Mutating a nanobody against a bacterial DinB family protein

The target is a bacterial DinB family protein, or possibly one domain of it: DKWSIHQILIHVTDSEILSTHRLRKVLAEEEPLLLSFNQEAWVDHLGYERLDREQHMLLFQMLRASMLPLLENLTSAQLDRVGQYPDGARFTFKELLEYRVQHVRDHLAQIARVKQAFREDKV

The starting nanobody, numbered sequentially along its chain: QVQLQESGGGLVQPGGSLRLSCAASGDKPVFIEKGWYRQSPGKQRELVATIGLDGDINHVYSVKGRFTISRENAKNAWYLQMNSLKPEDTGVYYCHARPIGGEESWGQGTQVTVSS

Predicted complex (target, then binder):
Amino acid sequence: DKWSIHQILIHVTDSEILSTHRLRKVLAEEEPLLLSFNQEAWVDHLGYERLDREQHMLLFQMLRASMLPLLENLTSAQLDRVGQYPDGARFTFKELLEYRVQHVRDHLAQIARVKQAFREDKV
Amino acid sequence: QVQLQESGGGLVQPGGSLRLSCAASGDKPVFIEKGWYRQSPGKQRELVATIGLDGDINHVYSVKGRFTISRENAKNAWYLQMNSLKPEDTGVYYCHARPIGGEESWGQGTQVTVSS
């Protein structure tokens, strides 16, 4: 039930790929259909344990950097642009961006918990 | 304040199915995570499944392949489809939601009992 730190880092990068795609679609297209994400399937079937952690961390950084110019001059109208998921859920660009920030924070907290549990087992 | 209300619990035989529903009402913020937890007698509340704002789904290992979380944002509702139920699935099931910047919310719980 619990992911390793390696798996968490790969997942955060894969989630960033999807988030970058969604945010760009919302800015560029009228009410676009956004991709759903099944994180369990990606972790279970993409061979995460064989993927290069440092390569993925670099990819994460580059994806974040690529978004900066798009974020620096957002108007109120752009923040209010909406995307739609297949299940009918609708969210603004602002909401999608805020979620992306919180998602990374949640996984950083998850990493801290895994590190603490490891230290307690060694005591 | 948001209120969460579960429904759909009950008594079912092993191998049976139930569908739990959670309805949100009141002042509904944007939720970054919606979920289901359960509490078996004498045990702590444990995670069953979550769905994030972006559709990111997670199920605890013991229910993978048997339970499916889903949502219906137009109705401010989310669901847990429970198939192939086992006696160890017995417990009180709580819906849960976490907003962007705010306190998480819990339903009052619905009893699920799996027995002959």

All structures and binding effects described here come from computation, not from experiment.

1. The first variant carries I57T in the binder's CDR2, where Ile57 only grazes the target's Phe37, Gln39 and Glu40. Predicted binding is essentially unchanged, and the starting design remains the incumbent. Thr57 brushes the same residues and the target's Asn38, while binder Asp54 gains contact with target Tyr85. So peripheral a side chain probably contributes little, whether nonpolar or polar.

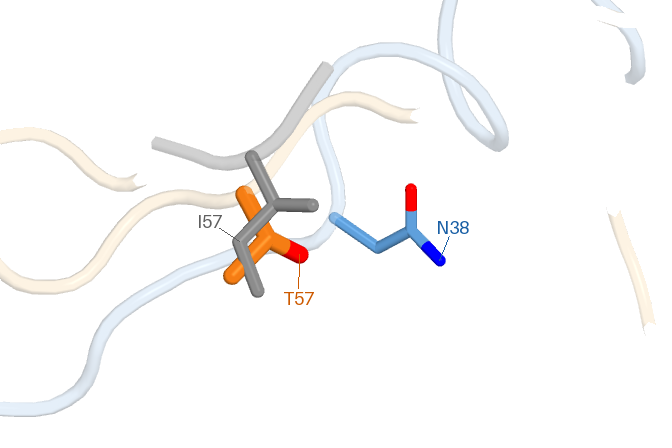
I57T beside the target's Asn38, with the old side chain in gray, the new one in orange and the target residue in blue. In every panel, a dashed line is a polar contact in that particular model; a bond that most other predictions lack is treated as absent in the text.

2. L53M changes a CDR2 leucine that rests against the target's Phe91 and Tyr99. The mutation is predicted to improve binding and is carried forward. Met53 keeps both aromatic partners and also reaches Glu95 and Leu96 on the target helix, and binder Asp54 picks up target Tyr85. Methionine is longer and more flexible than leucine, which likely lets it fit this largely nonpolar patch more fully.

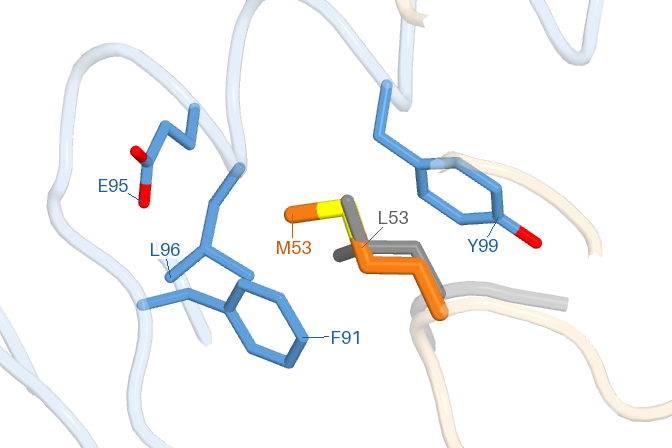
L53M with the target's Phe91, Glu95, Leu96 and Tyr99.

3. G101R puts arginine in place of a CDR3 glycine that has no stable contact with the target. The variant ranks about level with the incumbent and is not kept. Arg101 forms a salt bridge with the target's Glu98 but also lies near its positively charged Lys94. The attraction and repulsion may cancel, so a new charge has to be judged against all its neighbors.

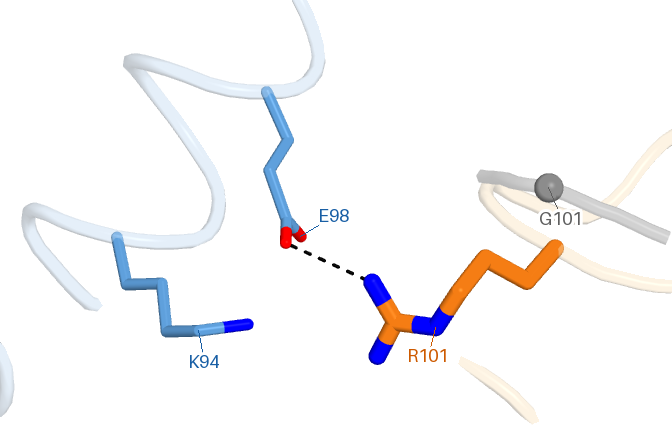
G101R with the target's Lys94 and Glu98.

4. In I100N, the residue replaced is a CDR3 isoleucine lying against the target's Glu95 and Glu98. Predicted affinity is lower, so isoleucine stays. Asn100 makes only faint contact with Glu98 and Gln102 of the target. Even glutamate has a nonpolar stem, and isoleucine probably covers such surfaces better than a polar amide does.

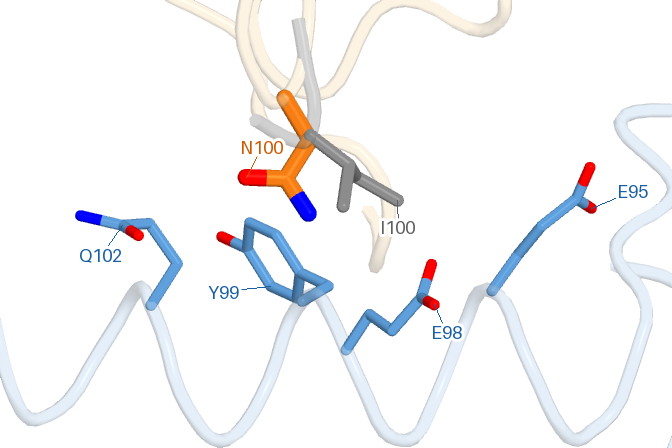
I100N with the target's Glu95, Glu98, Tyr99 and Gln102.

5. M53D substitutes aspartate for the binder methionine that contacts the target's Phe91, Glu95, Leu96 and Tyr99. Predicted binding is far weaker, and Met53 is retained. The variant cannot be placed reliably on the target, so there are no new contacts to interpret. A plausible cause is the cost of burying a short, charged group among nonpolar side chains, close to the like charge of Glu95.

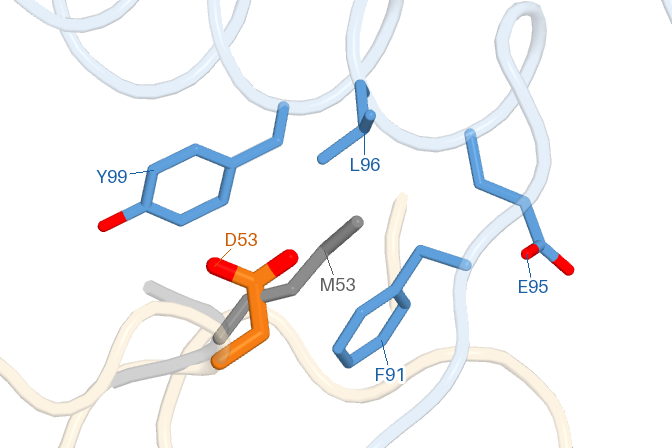
M53D with the target's Phe91, Glu95, Leu96 and Tyr99.

6. G52E adds a side chain at a CDR2 glycine that makes no lasting target contact. This variant ranks better and becomes the incumbent, now carrying G52E and L53M. Glu52 forms a hydrogen bond with the target's Gln39. The likely benefit is that glutamate reaches a polar partner across a gap that glycine cannot span.

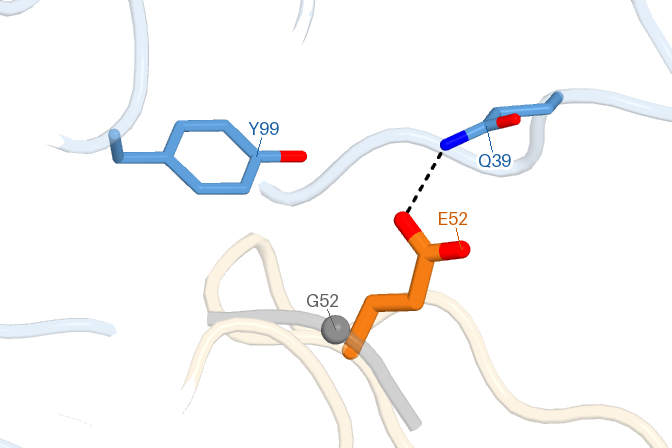
G52E with the target's Gln39 and Tyr99.

7. D56L and R98W come together. In CDR2, Asp56 lies against the target's Gln39 and hydrogen-bonds to its backbone; in CDR3, Arg98 forms a salt bridge with the target's Asp106. The pair is predicted to impair binding severely and is discarded. Leu56 still touches Gln39 but lacks the hydrogen bond, and Trp98 finds no consistent partner. Losing these polar links probably explains the drop, although the share of each mutation is unknown.

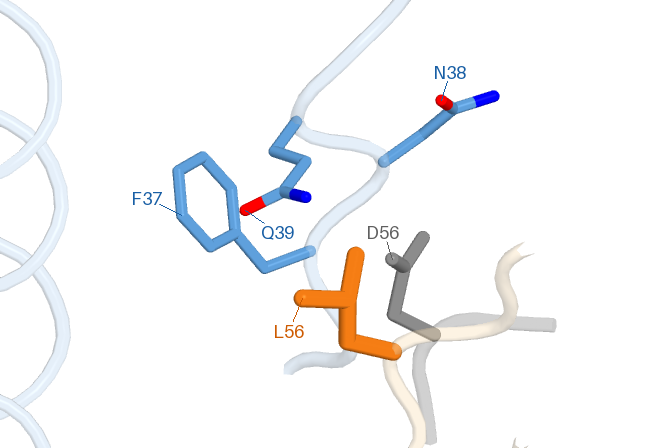
D56L with the target's Phe37, Asn38 and Gln39.

8. I51N alters a CDR2 isoleucine that has only marginal contact with the target's Asp87. The variant ranks worse, and the incumbent stands. Asn51 has no persistent target contact, and the binder's framework Arg71 loses its contact with target Ala89. The direct contacts explain little here; isoleucine may instead support the shape of the loop and the neighboring framework.

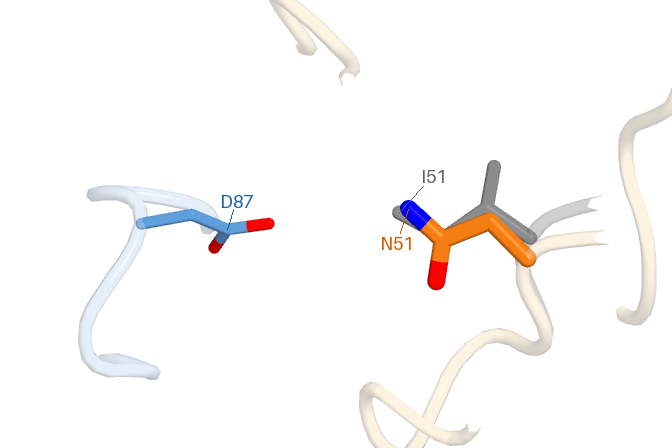
I51N with the target's Asp87.

9. D54G removes the side chain of CDR2 Asp54, which touches and hydrogen-bonds to the target's Tyr99 while its backbone bonds to that of target Phe37. Predicted affinity is lower, so aspartate stays. Gly54 is left with a backbone hydrogen bond to target Arg22. Elsewhere, binder Asp56 loses its bond to target Gln39, and binder Arg71 leaves target Ala89. New links from the binder's His59 and Lys64 to the target's Glu40 and Asp44, respectively, apparently do not compensate. This suggests that Asp54 helps seat the whole loop.

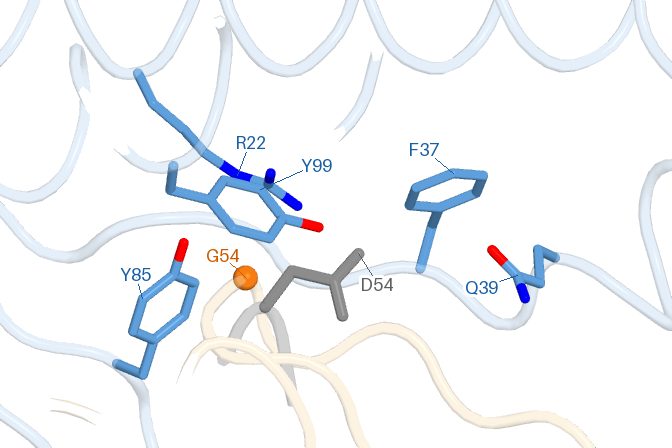
D54G with the target's Arg22, Phe37, Gln39, Tyr85 and Tyr99.

10. I32N lies in CDR1, where Ile32 sits against the target's helical residues Tyr99 and Gln102. Predicted binding is weaker, and the mutation is dropped. Asn32 keeps Tyr99 and gains a hydrogen bond to target Asp106, but loses Gln102. A polar group must shed water to make such a bond, and the gain probably fails to repay the lost nonpolar packing.

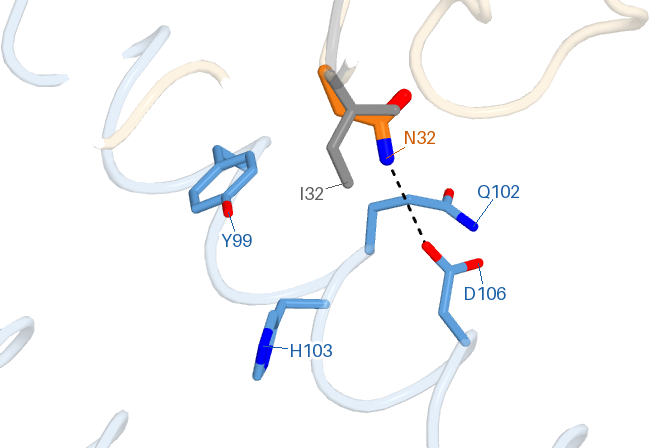
I32N with the target's Tyr99, Gln102, His103 and Asp106.

11. I32V trims one carbon from the same binder isoleucine next to the target's Tyr99 and Gln102. Predicted affinity hardly moves, leaving the incumbent in place. Val32 retains both contacts, so a slightly smaller hydrophobic side chain seems able to do the same job.

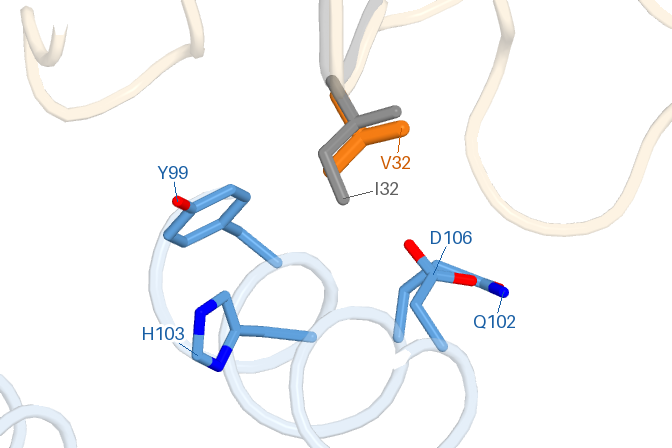
I32V with the target's Tyr99, Gln102, His103 and Asp106.

12. I32F is paired with D56S. Binder Ile32 contacts the target's Tyr99 and Gln102, while binder Asp56 touches target Gln39 and hydrogen-bonds to its backbone. Predicted binding is stronger, and both mutations join the incumbent. Phe32 keeps the old contacts and extends to target His103. Ser56 stays against Gln39 but now bonds to the backbone of target Phe37. Broader coverage of the helix by the ring, the shifted hydrogen bond, or both could be responsible.

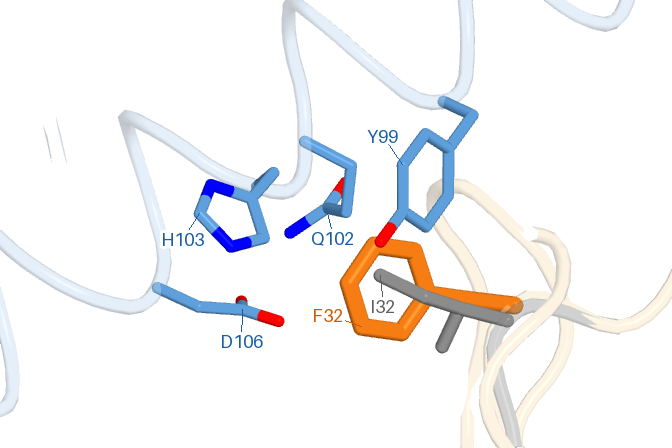
I32F with the target's Tyr99, Gln102, His103 and Asp106.

13. F32N replaces the binder's new phenylalanine, which spans the target's Tyr99, Gln102 and His103. The variant ranks worse, so Phe32 remains. Asn32 holds on to Tyr99 alone. As in variant 10, the site appears to prefer a nonpolar surface to a small amide, though this comparison does not show whether phenylalanine by itself surpasses isoleucine.

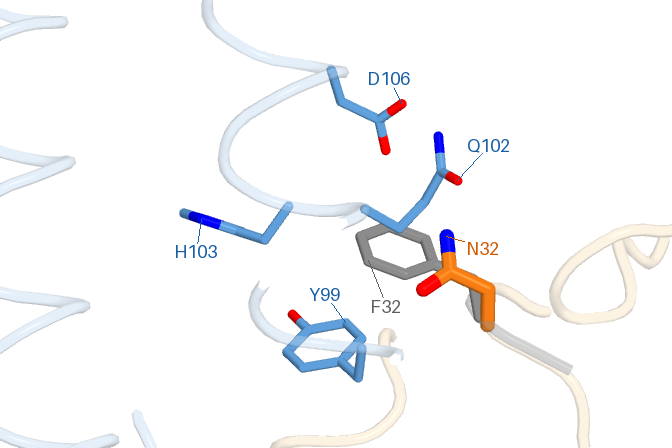
F32N with the target's Tyr99, Gln102, His103 and Asp106.

14. D54M returns to binder Asp54. In the current incumbent it nestles among the target's Arg22, Tyr85 and Tyr99, with a salt bridge to Arg22 and a hydrogen bond to Tyr99. Predicted affinity is far lower, and the mutation is not kept. Met54 touches all these residues and target Leu96 too, but makes neither polar interaction. The site seems to depend on the carboxylate, for which extra nonpolar contact is a poor substitute.

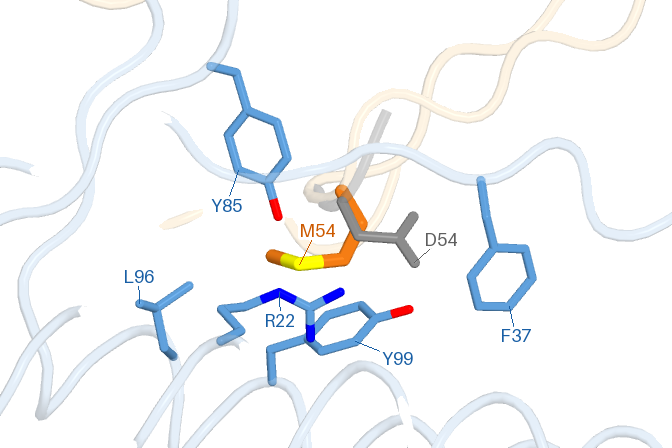
D54M with the target's Arg22, Phe37, Tyr85, Leu96 and Tyr99.

15. K34M takes the charge off a CDR1 position whose lysine has no regular contact with the target. Predicted binding stays about the same, and so the incumbent is unchanged. Met34 does not engage the target either, which presumably explains the indifference.

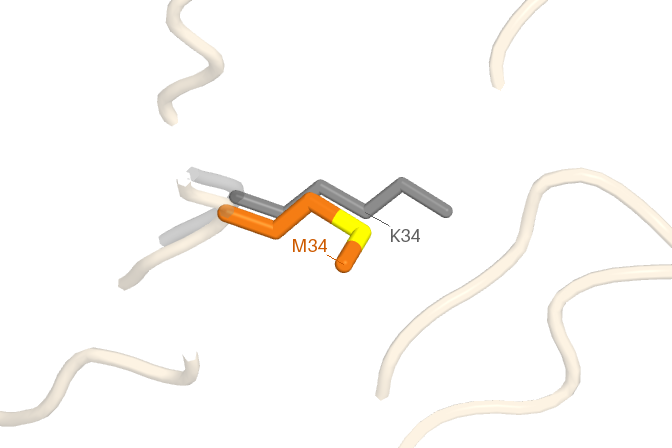
K34M, with no target residue near enough to be drawn.

16. G55S gives a small polar side chain to a CDR2 glycine that just brushes the target's Phe37. The variant ranks about even with the incumbent and is not adopted. Ser55 hydrogen-bonds to target Ser36 and to the backbone of Phe37, while binder Asp54 loses contact with target Tyr85. That loss, or the cost of stripping water from the new partners, may offset the added bonds.

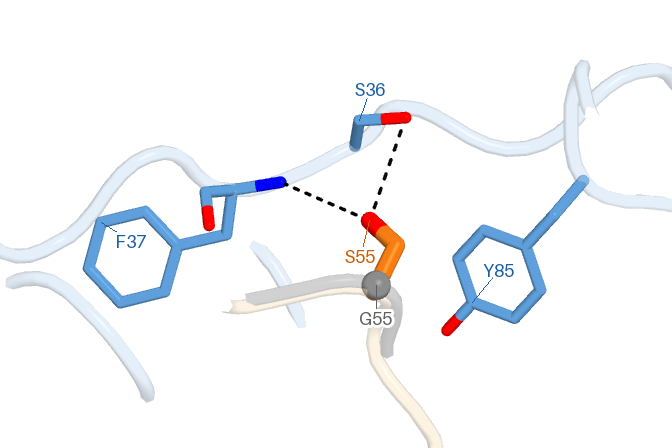
G55S with the target's Ser36, Phe37 and Tyr85.

17. E52S and D54H replace two acidic CDR2 residues. In the incumbent, Glu52 now hydrogen-bonds to the target's Tyr99; Asp54 does too, besides pairing with target Arg22 and touching target Tyr85. Together the mutations are predicted to impair binding, and neither is kept. Ser52 scarcely reaches Tyr99. His54 keeps the same neighbors and hydrogen-bonds to Arg22 and Tyr85, but makes no salt bridge. The binder's Met53 and Ser56 also lose contact with the target's Glu95 and Gln39, respectively. The result fits a need for aspartate at position 54, though E52S may contribute.

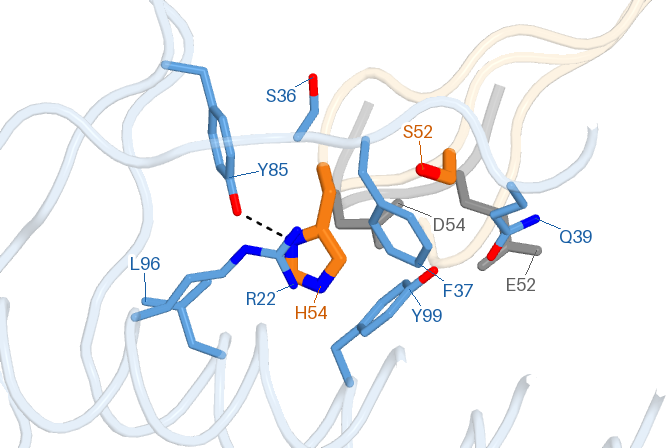
D54H and E52S with target residues including Arg22, Gln39, Tyr85 and Tyr99.

18. F32E is combined with I100V. Binder Phe32 covers the target's Tyr99, Gln102 and His103, and binder Ile100 leans on its Glu98 and Tyr99. Predicted binding is much weaker, and the incumbent holds. Glu32 loses His103 and brings a negative charge near target Asp106, while Val100 keeps only Glu98. Binder Met53 also parts from target Glu95, and binder Asp54 loses its hydrogen bond to Tyr99. Repulsion and thinner packing along the helix are likely causes, but the two mutations cannot be separated.

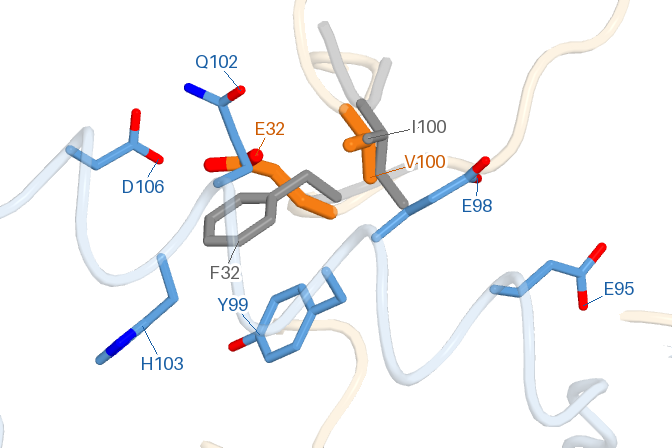
F32E and I100V with the target's Glu95, Glu98, Tyr99, Gln102, His103 and Asp106.

19. F32Y and N58Y introduce two tyrosines. Binder Phe32 lies across the target's Tyr99, Gln102 and His103, whereas Asn58 in CDR2 only skims its Glu40. The variant ranks worse and is set aside. Tyr32 keeps Tyr99 and Gln102 but trades His103 for contact and a hydrogen bond with target Asp106. Tyr58 merely grazes the target's Asp1 and Glu40. The hydroxyl may draw the ring at position 32 away from a better fit, although N58Y could also account for the decline.

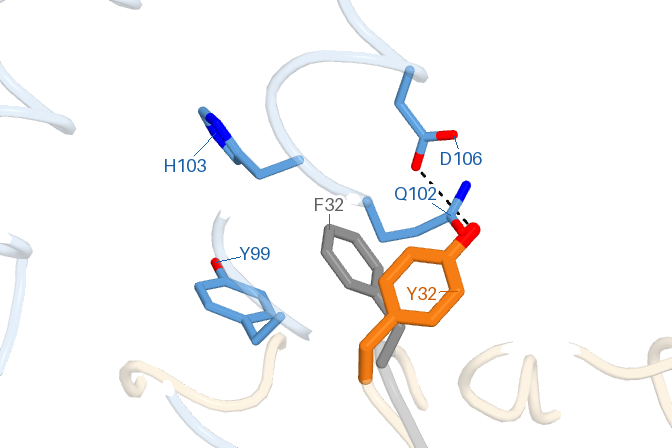
F32Y with the target's Tyr99, Gln102, His103 and Asp106.

The best design overall is variant 12, which carries I32F, G52E, L53M and D56S. Its predicted binding is far stronger than that of the starting nanobody, and its interface is modelled with confidence.

Its sequence is: QVQLQESGGGLVQPGGSLRLSCAASGDKPVFFEKGWYRQSPGKQRELVATIEMDGSINHVYSVKGRFTISRENAKNAWYLQMNSLKPEDTGVYYCHARPIGGEESWGQGTQVTVSS

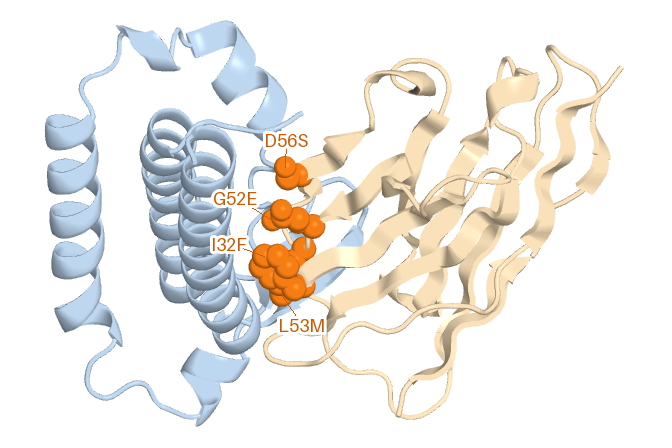
The whole final complex, with the target in pale blue, the binder in pale orange and the side chains that differ from the start as orange spheres.

The predictions favor a binder that surrounds the target's Tyr99 and covers its helix with nonpolar side chains. Methionine at binder position 53 suits the patch by target Phe91 and Glu95, and isoleucine at 100 suits the surface by target Glu98. Position 32 favors a hydrophobic residue: isoleucine and valine fare alike, and phenylalanine, adopted together with Ser56, also reaches target His103.

Around this core, the predictions favor well-matched polar groups. Binder Asp54 pairs with target Arg22 and bonds to Tyr99, and every variant that replaces it ranks worse. Glutamate at 52 supplies a further hydrogen bond, and serine or aspartate at 56 can bond to the target backbone. The binder's Arg98, Arg71 and Lys64 form salt bridges with the target's Asp106, Asp87 and Glu40, respectively, though no variant isolates their value.

The predictions argue against aspartate at binder position 53, asparagine at 32, 51 or 100, and probably a negative charge facing target Asp106 or the joint loss of the polar links at 56 and 98. The mutations tried at 34, 55, 57 and 101 make little difference. An added hydrogen bond or salt bridge seems to raise predicted affinity only when it preserves the existing packing and avoids nearby like charges.